# Side-chain changes in a nanobody designed against a DUF1508 protein

The starting design is a 121-residue nanobody modelled against the strands and loops of a DUF1508 domain-containing protein from Bacteroidota. All structures and binding outcomes described here are computed rather than measured.

Target sequence: MGKFVITKRVNDEYQFNLKAGNGEIILTSQGYKSKSGCTNGISSVRVNSQIDSQFERKIAVNNSYYFLLKAGNGEPIGKSQMYSTKQSMEKGIDSVKENAPNAETIDETI

Starting binder sequence: EVQLLESGGGLVQPGGSLRLSCAASGFTIINAAMSWVRQAPGKGPEWVSGIDYFDGKTYYADSVKGRFTISRDNSKNTLYLQMNSLRAEDTAVYYCAKQKQGGRKRDFDYRGQGTLVTVSS

A model of the two together, with the target as the first chain:
Amino acid sequence: MGKFVITKRVNDEYQFNLKAGNGEIILTSQGYKSKSGCTNGISSVRVNSQIDSQFERKIAVNNSYYFLLKAGNGEPIGKSQMYSTKQSMEKGIDSVKENAPNAETIDETI
Amino acid sequence: EVQLLESGGGLVQPGGSLRLSCAASGFTIINAAMSWVRQAPGKGPEWVSGIDYFDGKTYYADSVKGRFTISRDNSKNTLYLQMNSLRAEDTAVYYCAKQKQGGRKRDFDYRGQGTLVTVSS
Repeated sequence: MGKFVITKRVNDEYQFNLKAGNGEIILTSQGYKSKSGCTNGISSVRVNSQIDSQFERKIAVNNSYYFLLKAGNGEPIGKSQMYSTKQSMEKGIDSVKENAPNAETIDETI
Repeated sequence: EVQLLESGGGLVQPGGSLRLSCAASGFTIINAAMSWVRQAPGKGPEWVSGIDYFDGKTYYADSVKGRFTISRDNSKNTLYLQMNSLRAEDTAVYYCAKQKQGGRKRDFDYRGQGTLVTVSS
């Protein structure tokens, strides 16, 4: 079962990670100055992860693959891990689509 | 397999400058949140500066703002700390550290052995 986990970054901003059922982190958020901004970001991921065109597929300089998930306004709201192949990146996208709609939220800042 | 190797420390007079380097291996530095942490003799570790995983935004402790600049060179897989206007209180062993993905604030999963910076007349 997937989980959104809220933590604090080194600069005290809130961040969430989407974890798959095996505990693998499949999407990492930007920093948010408020918890409400962070929880709104989670809601945005639940919605936008269901729209394939909101995933931007990218190739890093070292030929690793990764993706960004974008909100409706084009703002990136999540970044994947690096993948060695396009196929594994696409499986990562599928994993975000599968886990994001119903993943419970765990707040580790309290 | 992850390794971080700091270099560039040394003895410098107050007001001087040093640039620290941290060569990373076993991961791609652009894909990690990275920090510099320092530990002065007899004190606990102090976070100095960080660079964000998501978009590469940089952050600084109040004690070093305006004097220190964190940067990275992705082609060399290396993190840097440019230290200007050094003061005696900057004397410490400096470590670069990789933040644990999904970890809590200042939850580092790897750090190097450190490089000593001594600021003295």

Numbering is sequential along each chain and follows no antibody scheme. In CDR2, binder Asp52 forms a salt bridge with target Arg9, while binder Tyr53 and Phe54 lie against target segments Thr28–Gln30 and Pro76–Ser80. CDR1 reaches target Asn62 and Met82, and CDR3 joins framework Trp47 around target Val10. Each mutant changes only the binder and is compared with the baseline, the best design up to that point.

## Phe54Ser

Predicted binding is impaired in the Phe54Ser mutant. The original ring rests against target Ser29, Gln30 and Pro76 through Lys79. The mutant has no reliable pose, plausibly because serine is too small and polar to cover this surface.

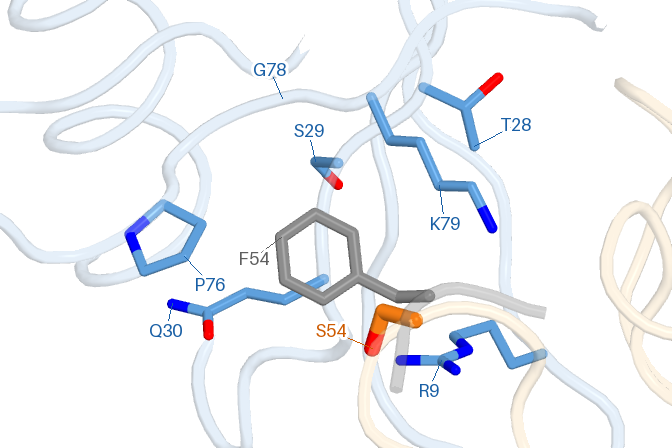
Phe54Ser, with the old side chain in gray, the new one in orange and target residues, including Gln30, Pro76 and Lys79, in blue. Here and below, any dashes link polar atoms that lie close in one sampled model; the text follows the consensus of the predictions, so the two can differ.

## Tyr53Trp

Tyr53Trp is predicted to be unfavorable for binding. The tyrosine contacts target Thr28 and Lys79, and forms hydrogen bonds to Lys79 through its own backbone and to the backbone of Ser80. The larger indole may fit poorly, although this mutant's placement is uncertain.

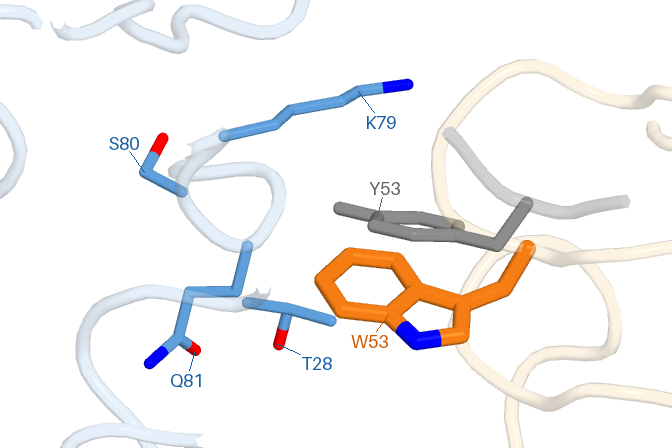
Tyr53Trp beside target Thr28, Lys79, Ser80 and Gln81.

## Arg106Tyr

Were the binder to take on Arg106Tyr, the expected result would be improved binding. Both residues at this CDR3 position lie against target Val10, but an aromatic ring probably suits that nonpolar loop residue better than a flexible, charged chain. The change enters the baseline.

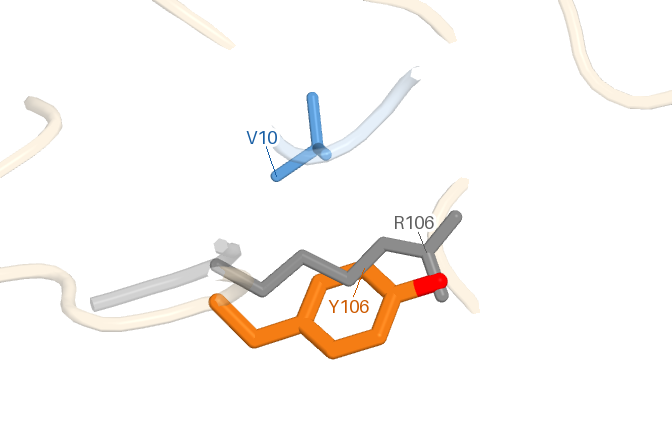
Arg106Tyr beside target Val10.

## Asn31Arg

With Asn31Arg, computed affinity declines sharply from the baseline. The CDR1 asparagine sits against target Met82, where a long, charged arginine may be hard to accommodate. No dependable pose emerges to confirm this.

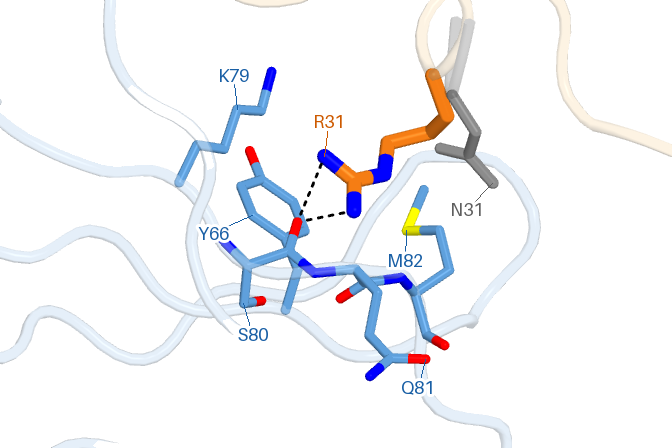
Asn31Arg near target Tyr66, Gln81 and Met82.

## Arg104Asp + Tyr106Trp

The predicted verdict on Arg104Asp + Tyr106Trp is much worse binding. In the baseline, binder Arg104 forms a salt bridge with target Glu108, and binder Tyr106 contacts target Val10. Charge reversal or the larger ring could be responsible, but the changes are not separated and the mutant cannot be placed reliably.

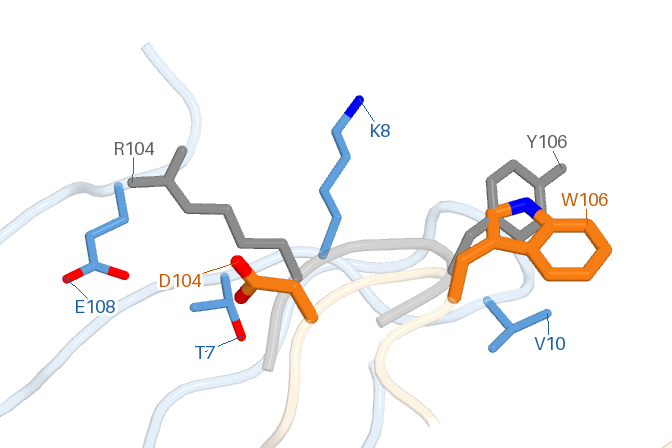
Arg104Asp + Tyr106Trp with target Thr7, Lys8, Val10 and Glu108.

## Phe54Val

Modelled binding is severely impaired in the Phe54Val mutant, whose pose is unresolved. Valine is nonpolar but probably too short to span target Ser29–Gln30 and Pro76–Lys79, suggesting that hydrophobicity alone is insufficient.

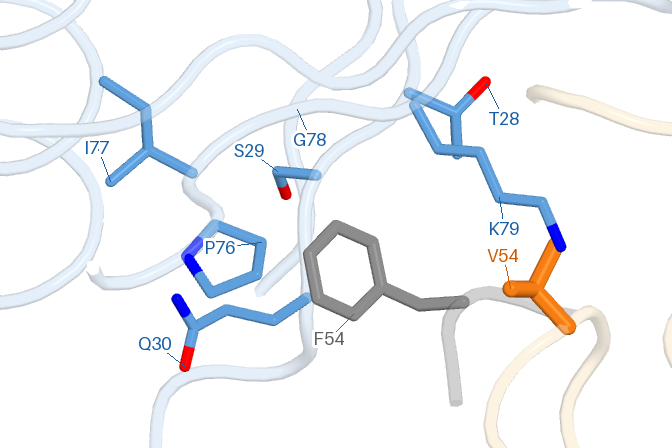
Phe54Val laid onto the earlier design's pose, with target Thr28–Gln30 and Pro76–Lys79.

## Tyr59Ser

Tyr59Ser is favorable for predicted binding. Serine keeps this CDR2 position in contact with target Asn11, and binder Lys57 gains a salt bridge with target Glu13. Removing the ring may let that charged pair approach. The change joins Arg106Tyr in the baseline.

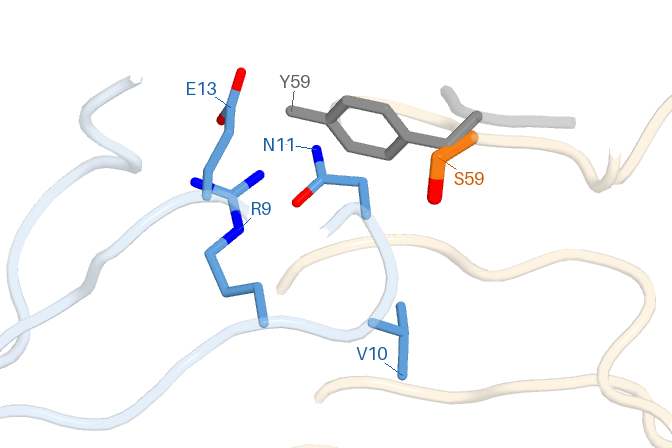
Tyr59Ser with target Arg9, Val10, Asn11 and Glu13.

## Tyr53Trp on the updated baseline

Were this baseline to take on Tyr53Trp, the predicted result would again be weaker binding. Tryptophan retains the contacts with target Thr28 and Lys79 but loses the hydrogen bond to the Ser80 backbone. Binder Phe54 also loses contact with target Ile77, and binder Lys57 comes near the like-charged target Arg9. The larger ring thus appears to disturb its CDR2 neighbors.

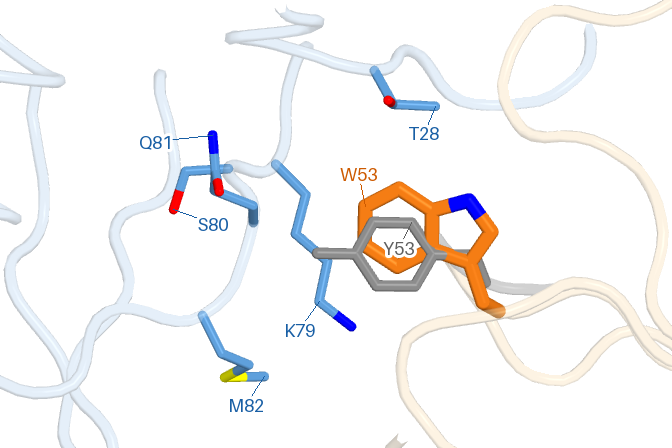
Tyr53Trp with target Thr28 and Lys79–Met82.

## Phe54Leu

For Phe54Leu, predicted affinity falls far below the baseline. The phenylalanine covers its original patch and now also makes a backbone hydrogen bond to target Lys79, whereas the mutant lacks a trustworthy pose. Taken with serine and valine, leucine suggests that the site needs a broad, flat ring.

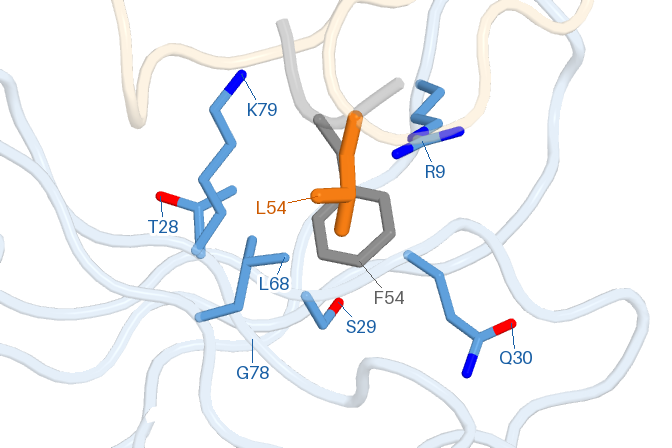
Phe54Leu near target Ser29, Gln30, Leu68, Gly78 and Lys79.

## Asp52Trp

The computed verdict on Asp52Trp is greatly worsened binding. Aspartate lies against target Arg9, a strand residue, and pairs with its charge. Tryptophan removes the acid and adds bulk, either of which could explain why no pose is well supported.

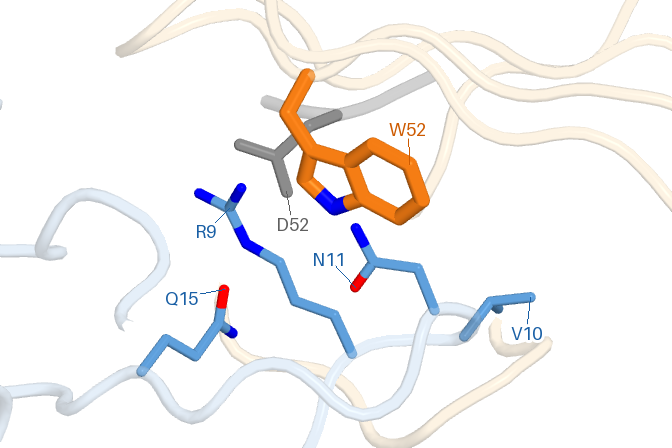
Asp52Trp with target Arg9, Val10, Asn11 and Gln15.

## Gln101Asn

Predicted binding is impaired in the Gln101Asn mutant. In the baseline, this CDR3 glutamine rests on target Ile25, which asparagine, one methylene shorter, only grazes. Binder Tyr106 also loses its contact with target Val10, so glutamine's reach may help seat the loop.

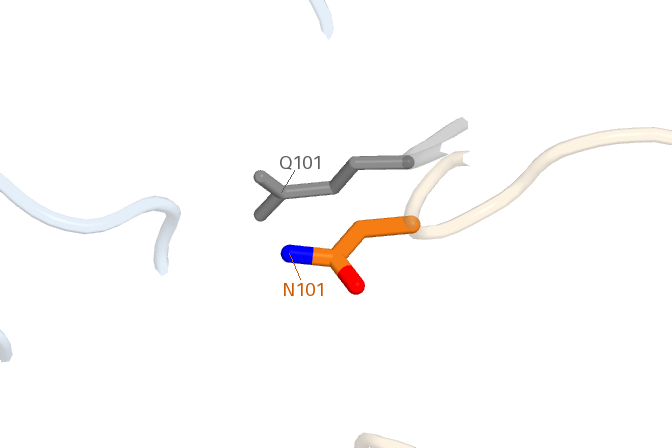
Gln101Asn with the old binder laid onto the new pose and no target residue close enough to be drawn.

## Lys57Arg

Lys57Arg is unfavorable for modelled binding. Arginine preserves the salt bridge with target Glu13 but brings positive charge close to target Arg9, where repulsion may offset the pairing. Binder Arg104 also loses a hydrogen bond to the backbone of target Glu108.

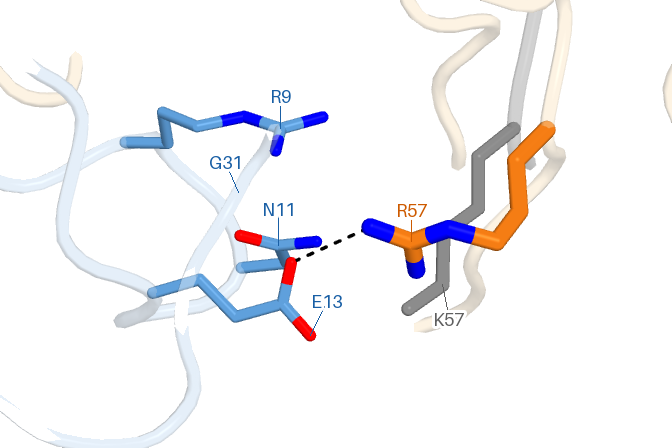
Lys57Arg with target Arg9, Asn11, Glu13 and Gly31.

## Asn31Ser + Gln99His

Were the binder to adopt Asn31Ser + Gln99His, binding would be expected to improve. Serine contacts target Met82 as asparagine does, and the CDR3 histidine, like glutamine, only brushes target Val10. These contacts do not explain the gain, and neither change can be credited alone. Both enter the baseline.

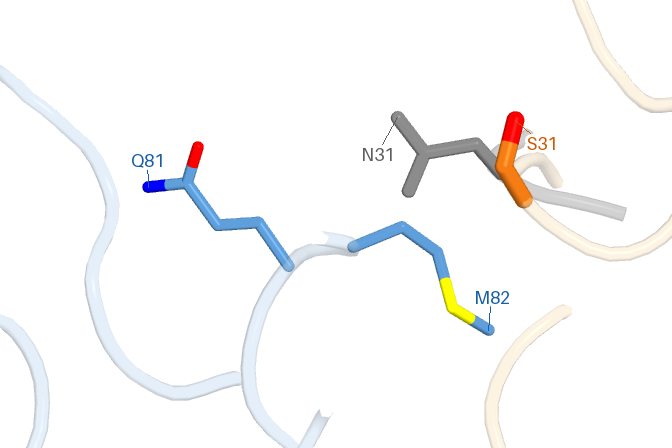
Asn31Ser beside target Gln81 and Met82.

## Ser31Val

With Ser31Val, computed affinity declines steeply from the baseline. Valine still meets target Met82, and binder Arg104 gains a salt bridge with target Glu108, so the contacts leave the loss unexplained. Alongside the arginine result, it suggests that binder position 31 prefers a small polar residue.

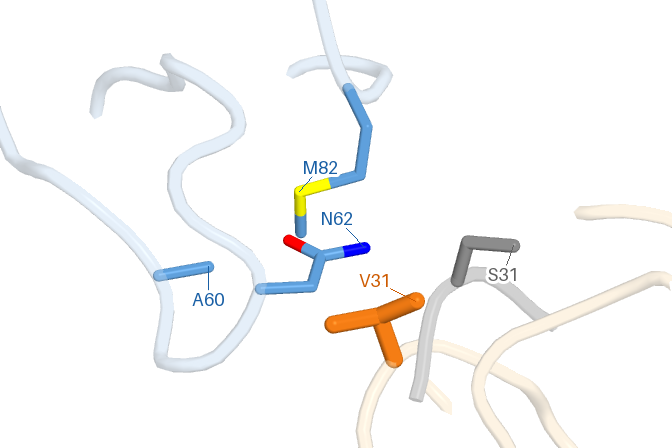
Ser31Val with target Ala60, Asn62 and Met82.

## Tyr53Phe + Lys105Asp

The predicted verdict on Tyr53Phe + Lys105Asp is far weaker binding. Phenylalanine keeps the contacts with target Thr28 and Lys79 but, lacking a hydroxyl, loses the bond to the Ser80 backbone. Binder Phe54 loses its backbone hydrogen bond to target Lys79.

In CDR3, Lys105 lies along target Arg9 and Val10 and pairs with target Asp12. Aspartate forfeits that salt bridge and only skims target Lys8–Val10. Either change could account for the decline.

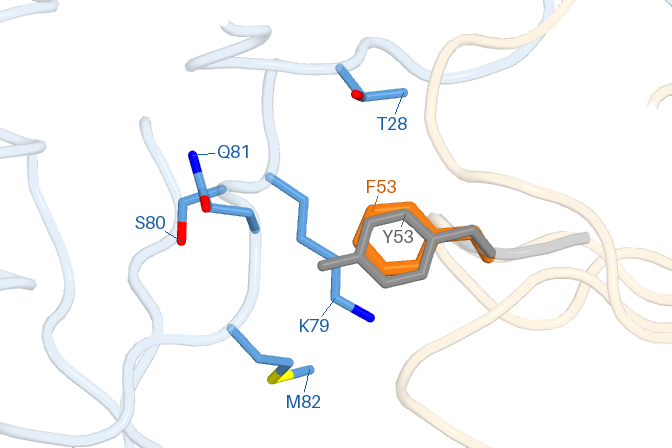
Tyr53Phe with target Thr28 and Lys79–Met82.

## Tyr53Phe + Ser59Tyr

Modelled binding is severely impaired in the Tyr53Phe + Ser59Tyr mutant. The hydrogen bonds from binder position 53 to target Ser80 and from binder Phe54 to target Lys79 again disappear. Restored binder Tyr59 presses against target Asn11, which the baseline serine now touches only lightly.

Binder Ile30 gains a backbone hydrogen bond to target Lys79, and binder Arg104 a salt bridge with target Glu108, but these do not compensate. Because Ser59Tyr reverses an earlier gain, the loss cannot be assigned to the missing hydroxyl alone.

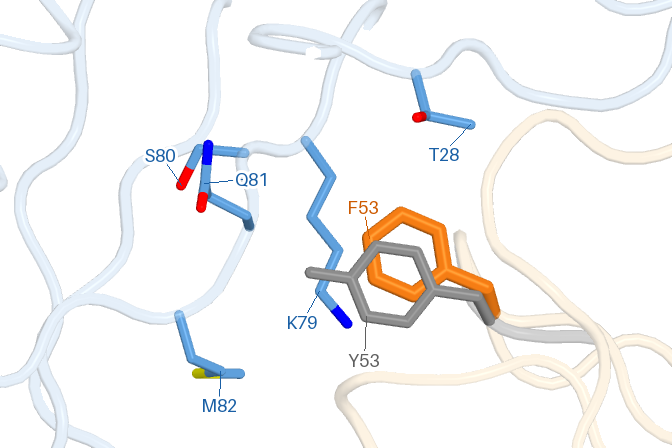
Tyr53Phe beside target Thr28, Lys79, Ser80, Gln81 and Met82.

## Asn31Ser + Tyr59Ser + Gln99His + Arg106Tyr

The best design of the series carries these four changes. It has a confidently modelled interface and is predicted to bind far better than the starting design.

Final binder sequence: EVQLLESGGGLVQPGGSLRLSCAASGFTIISAAMSWVRQAPGKGPEWVSGIDYFDGKTSYADSVKGRFTISRDNSKNTLYLQMNSLRAEDTAVYYCAKHKQGGRKYDFDYRGQGTLVTVSS

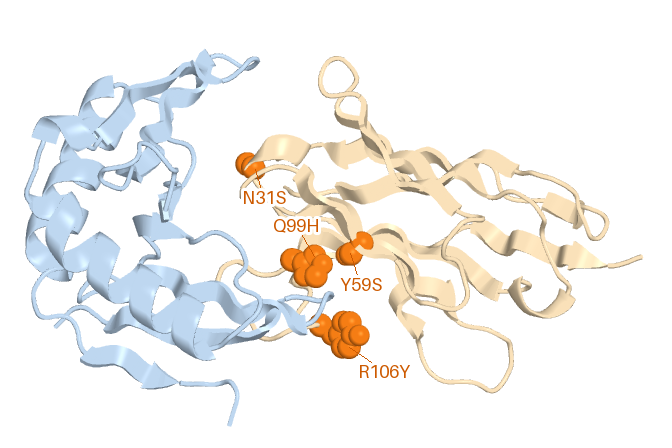
The whole final complex, with the target in pale blue, the binder in pale orange and side chains that differ from the start as orange spheres.

The predictions favor an interface built around binder CDR2. Asp52 supplies an acid for target Arg9, Tyr53 a ring and hydroxyl for target Thr28, Lys79 and Ser80, and Phe54 a flat aromatic face for target Ser29–Gln30 and Pro76–Lys79. Nearby, binder Lys57 pairs with target Glu13, apparently helped by a small residue at binder position 59.

In CDR3, they favor Tyr106 against target Val10 and the reach of Gln101 toward target Ile25. Positive charge at binder positions 104 and 105 also appears useful, though that evidence comes from paired changes. In CDR1, a small polar residue at position 31 is preferred beside target Met82, with serine's advantage over asparagine seen only alongside binder His99.

On the binder, the predictions argue against serine or aliphatic residues at 54, tryptophan at 52 or 53, arginine or valine at 31, and a shorter chain at 101. They also disfavor arginine at 57, which keeps its salt bridge but approaches the positive charge of target Arg9.